# Reading a minibinder interface on a DUF192 protein

The binder covers a surface made mostly of loops on a DUF192 domain-containing protein from Aeromicrobium. Arginines lie there alongside histidines, leucines and a phenylalanine.

Target sequence: MTRLIVDGRDVAPVEIADTARSRRRGLLGRDGIDGALWLRPCRHVHGLRMRFDLDIAHVTRSGHVIAVDVLRRNRLGSFQRGTASIIEAERGAFEQWGLVAGSHVAAEPAS

The starting binder, a helical minibinder of 75 residues: MEIPTDKESKLKAAVYLYMKRKLRKNGYSEEEVEEEAQEVAEQAVSEDGKEAIKEAKEDEPELKAIMEEFGVELN

Predicted starting complex, target first:
Amino acid sequence: MTRLIVDGRDVAPVEIADTARSRRRGLLGRDGIDGALWLRPCRHVHGLRMRFDLDIAHVTRSGHVIAVDVLRRNRLGSFQRGTASIIEAERGAFEQWGLVAGSHVAAEPAS
Amino acid sequence: MEIPTDKESKLKAAVYLYMKRKLRKNGYSEEEVEEEAQEVAEQAVSEDGKEAIKEAKEDEPELKAIMEEFGVELN
């Protein structure tokens, strides 16, 4: 089981989308997610045909969060130079986890 | 394989053009620009995609302007 680490803190489960199919599907068809989905590699996401709003984080190759945004459903997303991967979660989750621009993020196995 | 109508062809072209402009402004390579713009444009004309674009354009003045220029109207 993989965990999302924010500034050294274990905050939530995280699913890794690292195949072309999983990245294209994203959270399409779901009504929510427990924790986060981390799309690696990924430089842009859109919310077309999504069923709920998202918090998104633009993450560098080194795990540095360069920007966070809210992606409302049926919107085309934000564009950020320097993005290497993207973390998605339900809107409001990043506030609960303290995930902000400037945070460092990692994915680690439980235990 | 889907063959778009004239209206769908115009919508696809408008979304494609909008995405290319936005991606180029944000430093994506031409290969990345082409791949992503095609993907989003295909989603725009897919089932339920037109409804999604109808919502999206209200927050995207540049997209709305391109759609008007191309003669695309969504109810």
């Amino acid at each position: 089981m993989t965990r999302l680490i924010v500034d050294g803190r274990d905050v939530a489960p995280v699913e890794i989308a690292d195949t072309a199919r999983s990245r294209r599907r994203g959270l399409l068809g779901r009504d929510g997610i427990d924790g986060a989905l981390w799309l690696r590699p990924c430089r842009h996401v859109h919310g077309l045909r999504m069923r709920f709003d998202l918090d998104i984080a633009h993450v560098t190759r080194s795990g540095h969060v360069i920007a966070v945004d809210v992606l409302r459903r049926n919107r085309l997303g934000s564009f950020q130079r320097g993005t290497a991967s993207i973390i998605e979660a339900e809107r409001g989750a990043f506030e609960q986890w303290g995930l902000v621009a400037g945070s460092h993020v990692a994915a680690e196995p439980a235990s | 394989m889907e063959i778009p109508t004239d209206k769908e062809s115009k919508l696809k072209a408008a979304v494609y053009l909008y995405m290319k402009r936005k991606l180029r402004k944000n430093g994506y390579s031409e290969e990345e620009v082409e791949e992503e713009a095609q993907e989003v444009a295909e989603q725009a004309v897919s089932e339920d995609g037109k409804e999604a674009i109808k919502e999206a354009k209200e927050d995207e003045p540049e997209l709305k302007a391109i759609m008007e220029e191309f003669g695309v109207e969504l109810n």

All structures and binding outcomes here are computed predictions, and none is a measurement. Each trial makes one or more swaps in the parent sequence, meaning the best binder so far.

## Trial 1: N26S

Q: Could N26S cost the binder some of its grip on the target?

A: No, the predicted grip stays about as before. Binder N26, in helix 1, rests against target F79, whereas serine only grazes that loop, so the contact seems dispensable. The swap is not kept.

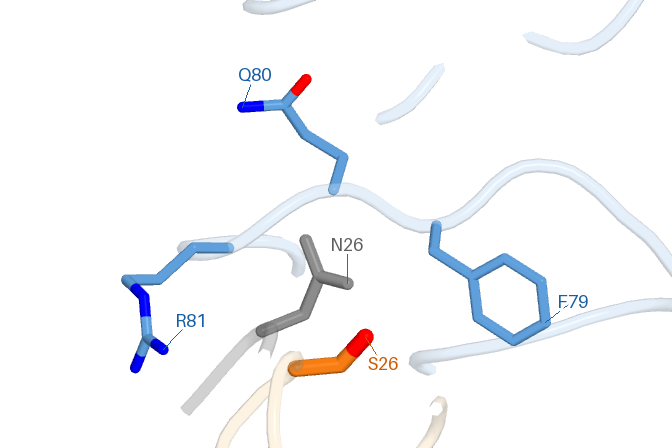
N26S near target F79, Q80 and R81, with the old side chain gray, the new one orange and target residues blue. Dashes in these pictures mark polar contacts in a single prediction; only those that persist from model to model count as bonds in the text.

## Trial 2: Y28W/A52Y

Q: The Y28W/A52Y variant and the parent sequence bind about equally. True or false?

A: False; predicted binding is far worse. Binder loop residue Y28 hydrogen-bonds to the backbone of target R43, and binder A52 nestles against target L48 and N74. Larger rings may crowd either site, but the variant cannot be placed reliably, and neither swap can be singled out.

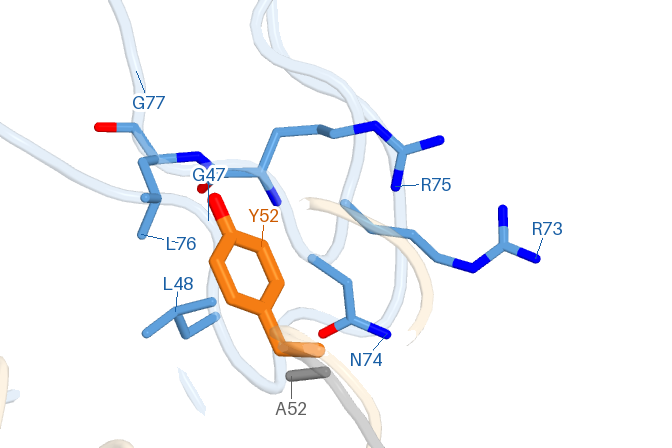
A52Y, overlaid on the parent sequence's pose, near target L48, N74 and R75.

## Trial 3: E36I

Q: Is the E36I variant predicted to bind more strongly?

A: Yes, it appears to. This helix 2 position gives up a hydrogen bond to target H44 but still lies against it, suggesting that a nonpolar side chain suits this spot better than a charge. E36I enters the parent sequence.

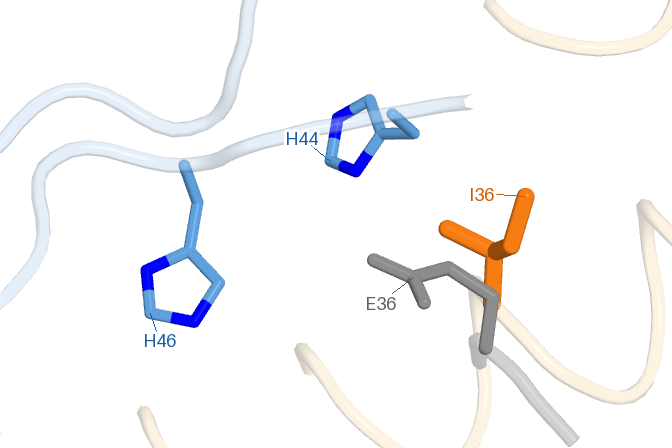
E36I beside target H44 and H46.

## Trial 4: E32D

Q: Is binding lower or higher after E32D?

A: Higher, by prediction. The shorter acid in helix 2 keeps the salt bridge to target R43, and binder Y28 gains contact with target Q80. Aspartate may hold the charge pair with less flexibility to lose. E32D is carried forward.

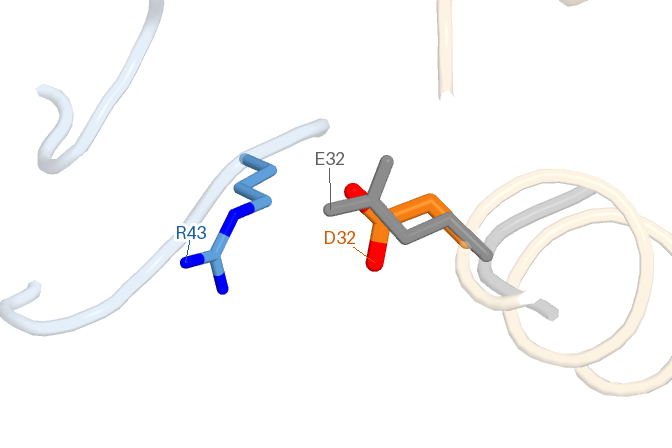
E32D beside target R43.

## Trial 5: M19Y/E55L

Q: Would M19Y/E55L likely compromise the binder's hold?

A: Yes, the predicted hold is far weaker, with no dependable bound arrangement. Binder M19 fits against target H44, L76 and F79, while binder E55 pairs with target R73 and R75. A rigid ring, a missing charge or both could be responsible.

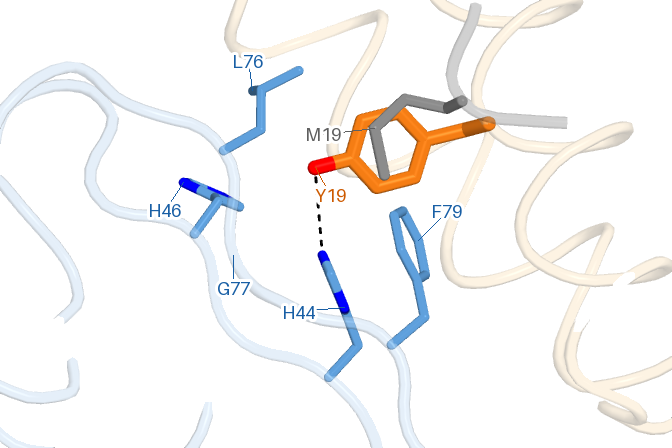
M19Y among target H44, L76 and F79.

## Trial 6: L23I

Q: Can I order L23I without worrying about losing binding?

A: No, binding is expected to drop sharply. Both side chains touch target F79, so the contacts do not explain the loss. Isoleucine branches next to the backbone and may sit awkwardly at this point in helix 1.

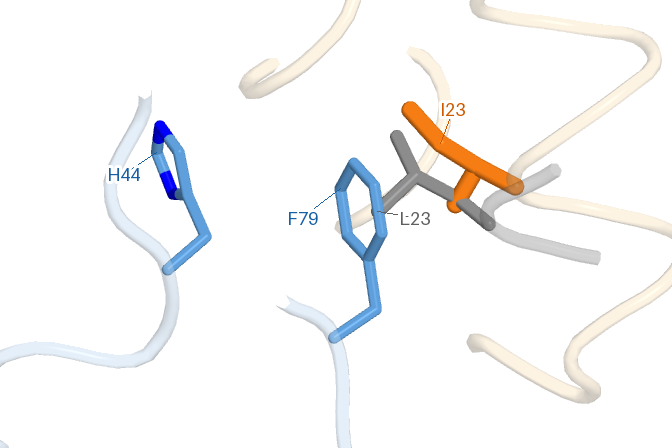
L23I near target H44 and F79.

## Trial 7: L63E

Q: Could L63E cost the binder some of its grip?

A: Yes, the modelled grip loosens greatly, and no convincing complex emerges. Binder L63, in helix 4, only brushes target L76. The leucine may instead support the binder's own fold, which a charge could disturb.

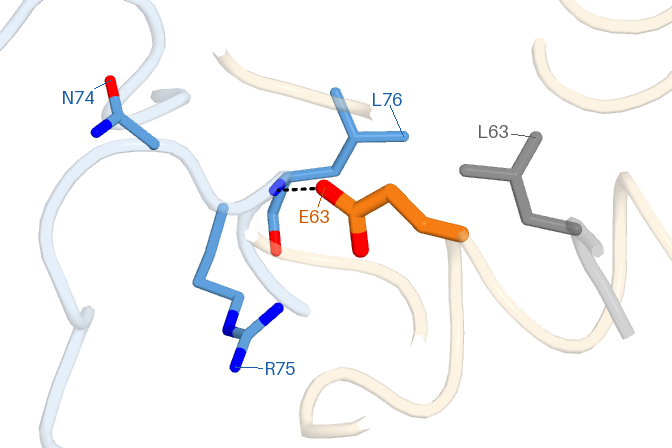
L63E near target N74, R75 and L76.

## Trial 8: K22E

Q: K22E leaves binding about equal to that of the parent sequence. True or false?

A: False; the variant is predicted to bind worse. Either residue leans on target F79 from helix 1, leaving the cause unclear. Lysine's longer, positively charged side chain may suit an aromatic ring better.

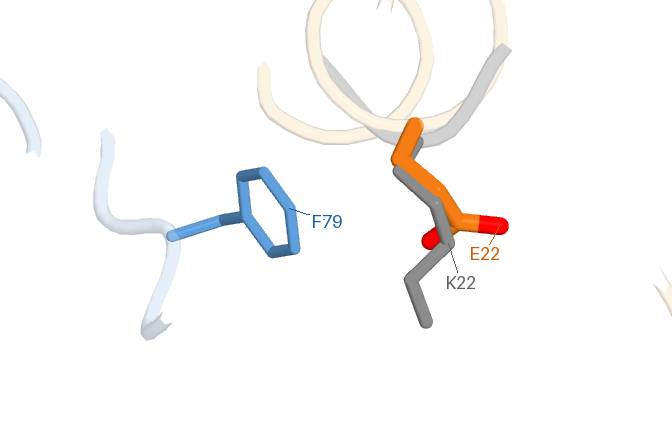
K22E beside target F79.

## Trial 9: L23A

Q: Is the L23A variant predicted to bind more strongly?

A: Yes, it appears stronger. Alanine still touches target F79, and binder I36 now reaches that ring too. A small, helix-favoring residue may let the ring settle in where leucine and especially isoleucine hinder it. L23A joins the parent sequence.

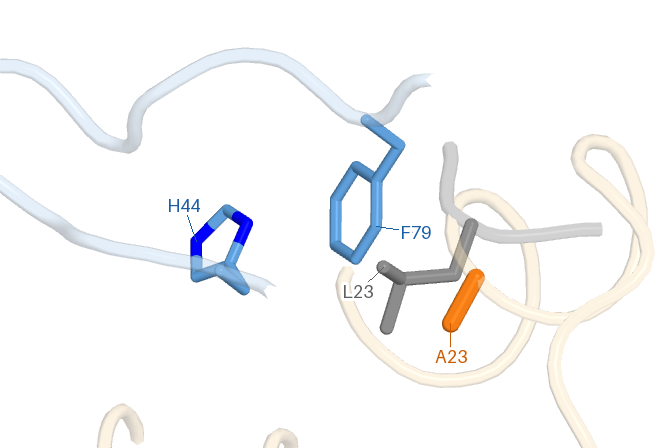
L23A near target H44 and F79.

## Trial 10: E55F

Q: Is binding lower or higher after E55F?

A: Much lower, as computed. From helix 3, binder E55 forms salt bridges with target R73 and R75 and a hydrogen bond with target N74. Phenylalanine can supply neither kind of bond and hardly meets the loop.

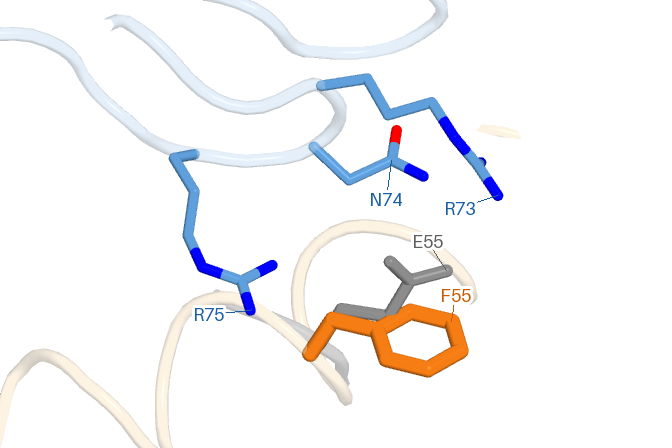
E55F facing target R73, N74 and R75.

## Trial 11: V40T

Q: Would V40T likely compromise the binder's hold?

A: Unlikely; the predicted hold stays about the same. Threonine resembles valine in shape and preserves this helix 2 contact with target H46. Binder E39 loses its salt bridge to target R24 at little apparent cost. The parent sequence keeps valine.

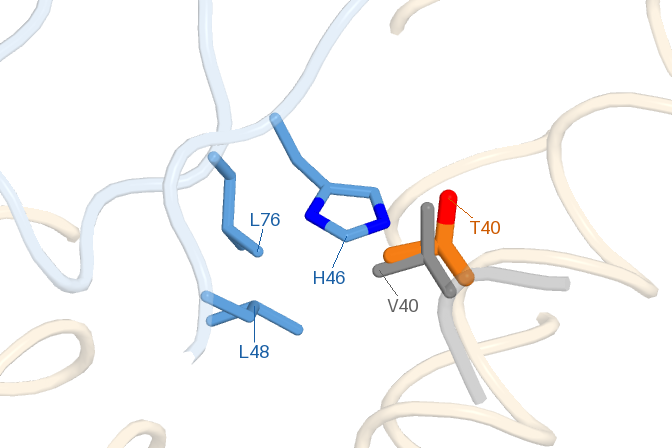
V40T near target H46, L48 and L76.

## Trial 12: E55R

Q: Can I order E55R without risking binding?

A: No, predicted binding falls steeply. The swap replaces glutamate's salt bridges with a positive charge close to target R75, and binder D59 loses its pairing with target R72. Together with E55F, this suggests that the site needs an acid.

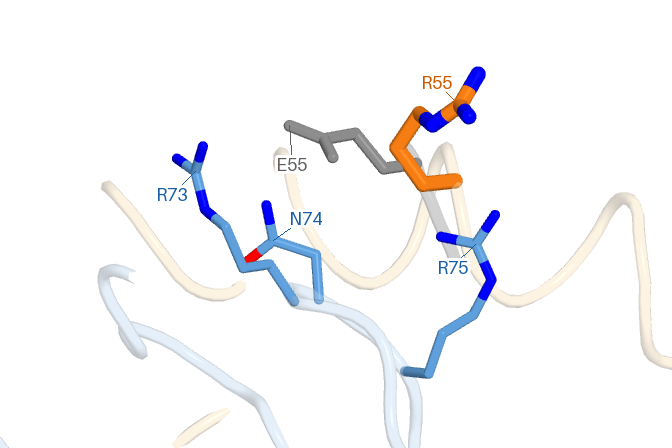
E55R facing target R73, N74 and R75.

## Trial 13: E39T

Q: Could E39T cost the binder some grip?

A: No, the computed grip is about unchanged. Binder E39, in helix 2, pairs with target R24, while threonine finds no lasting partner. Salt bridges exposed to water often add little, which may apply here. The parent sequence stands.

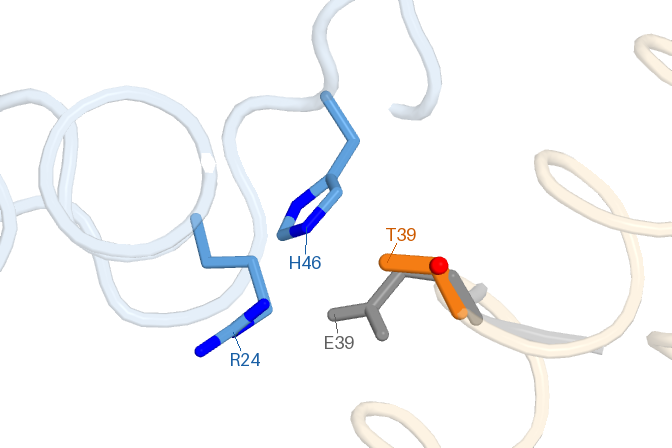
E39T near target R24 and H46.

## Trial 14: Q43R

Q: The Q43R variant and the parent sequence bind about equally. True or false?

A: False; modelled binding is worse. Binder Q43, in helix 2, touches target H46 and hydrogen-bonds to target R49. Arginine keeps the first contact but brings its charge near target R24 and R49. Repulsion probably outweighs the hydrogen bonds gained elsewhere.

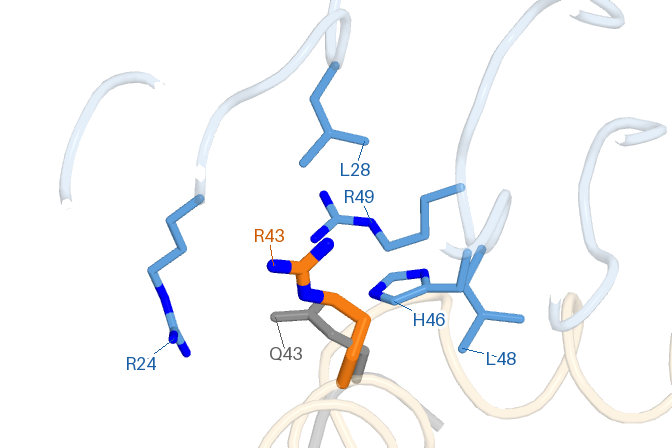
Q43R among target R24, H46, L48 and R49.

## Trial 15: I36A

Q: Is the I36A variant predicted to bind more strongly?

A: No, it appears far weaker. Binder I36 spans target H44 and F79, whereas alanine leaves the histidine and scarcely reaches the phenylalanine. Binder M19 also slips off target L76. Read alongside E36I, this points to a need for nonpolar bulk.

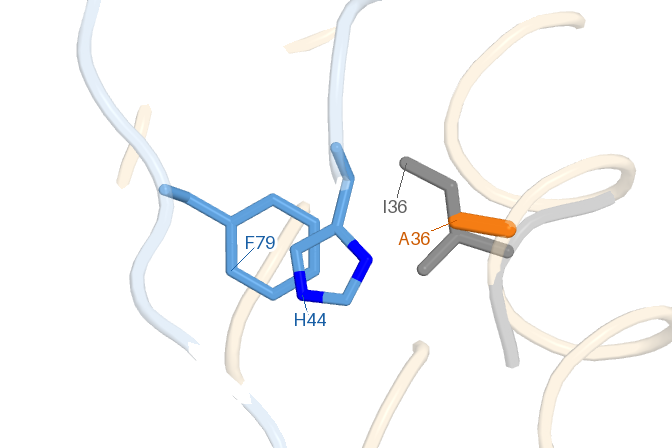
I36A near target H44 and F79.

## Trial 16: V40T/S46T

Q: Is binding lower or higher after V40T/S46T?

A: Lower, in the prediction. Binder T40 only skims target H46, and binder loop position 46 loses its faint contact with target R49. V40T alone is about neutral, so suspicion falls on S46T or on the combination.

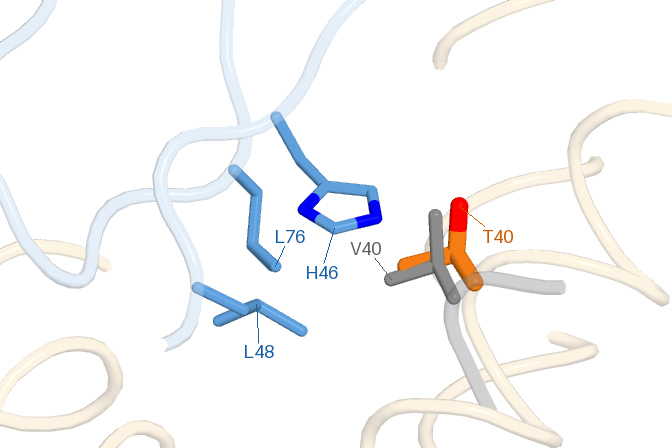
V40T near target H46, L48 and L76.

## Trial 17: Y28D/D48Y

Q: Would Y28D/D48Y likely compromise the hold?

A: Yes, severely, by prediction. Binder D28 gains a salt bridge with target R43 but loses tyrosine's hydrogen bonds to the backbone of target R43 and Q80, along with its packing against F79. Binder position 48 also loosens from target R49. Either loop swap may account for the loss.

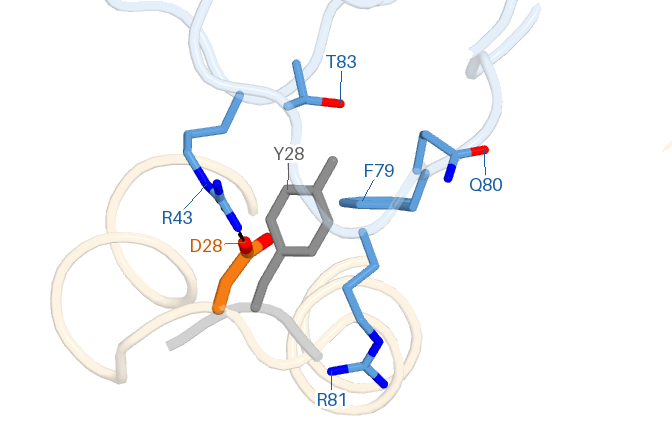
Y28D near target R43, F79 and Q80.

## Trial 18: G49A/I53L

Q: Can I order G49A/I53L without worrying about binding?

A: No, a large drop is predicted. Both helix 3 positions keep their contacts, 49 faintly with target R49 and 53 with target L48. However, binder A52 and E55 lose their packing against target L48 and N74, respectively, so one or both swaps may shift the helix.

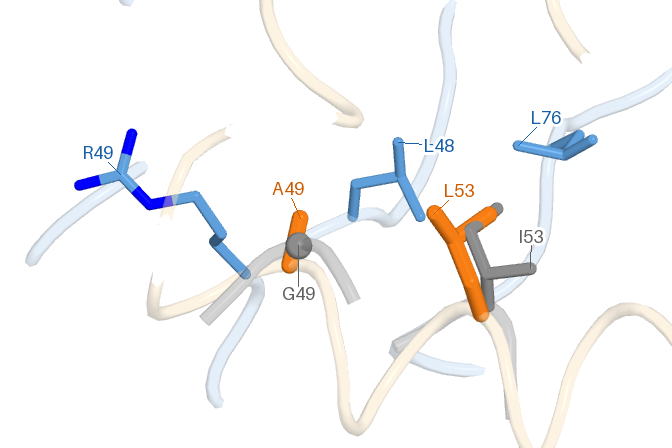
G49A/I53L near target L48, R49 and L76.

## Trial 19: Y18H/N26S

Q: Could Y18H/N26S cost the binder some of its grip?

A: No, the predicted grip tightens. In helix 1, H18 touches target L76 more lightly than tyrosine does, and S26 stays against target F79. Binder E60 newly meets target L76, perhaps given room by the smaller ring. N26S alone is about neutral, but on an earlier parent sequence, so crediting Y18H remains tentative. Both swaps are kept.

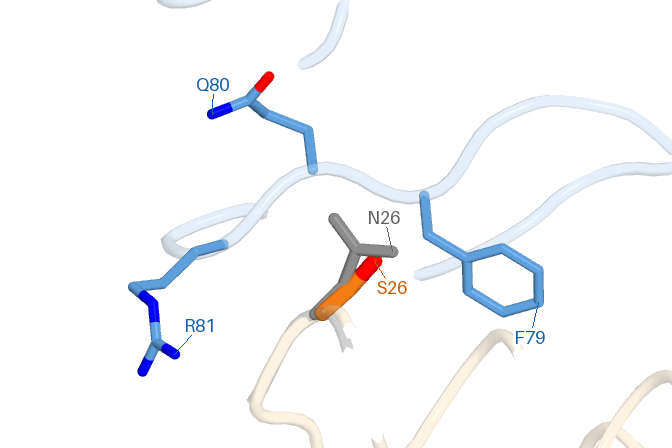
N26S near target F79, Q80 and R81.

## What the target wants

The best design overall carries Y18H/L23A/N26S/E32D/E36I and is predicted to bind far better than the starting binder, with a confidently modelled interface.

Final sequence: MEIPTDKESKLKAAVYLHMKRKARKSGYSEEDVEEIAQEVAEQAVSEDGKEAIKEAKEDEPELKAIMEEFGVELN

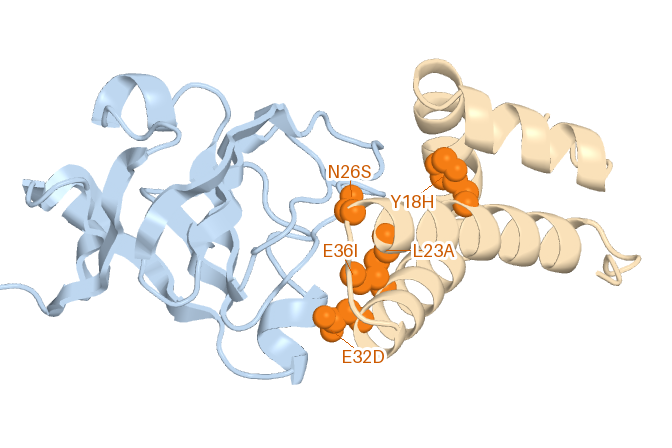
The final complex, with the target pale blue, the binder pale orange and side chains that differ from the start as orange spheres.

The predictions favor a closely fitted, largely nonpolar cradle for target H44 and F79. On the binder, that means bulky isoleucine at 36, small alanine at 23 and lysine over glutamate at 22, with M19 and Y28 completing the contact. They also favor acids facing particular arginines: binder D32 at target R43, and especially binder E55 at target R75, which binder D59 also engages. The salt bridge to target R24 appears optional.

The same predictions argue against isoleucine at binder position 23, alanine at 36, arginine at 43 or 55, phenylalanine at 55 and glutamate at 63. On the less direct evidence of paired swaps, they favor leaving binder G49, A52 and I53 as they are, where helix 3 lies against target L48 and its neighbors.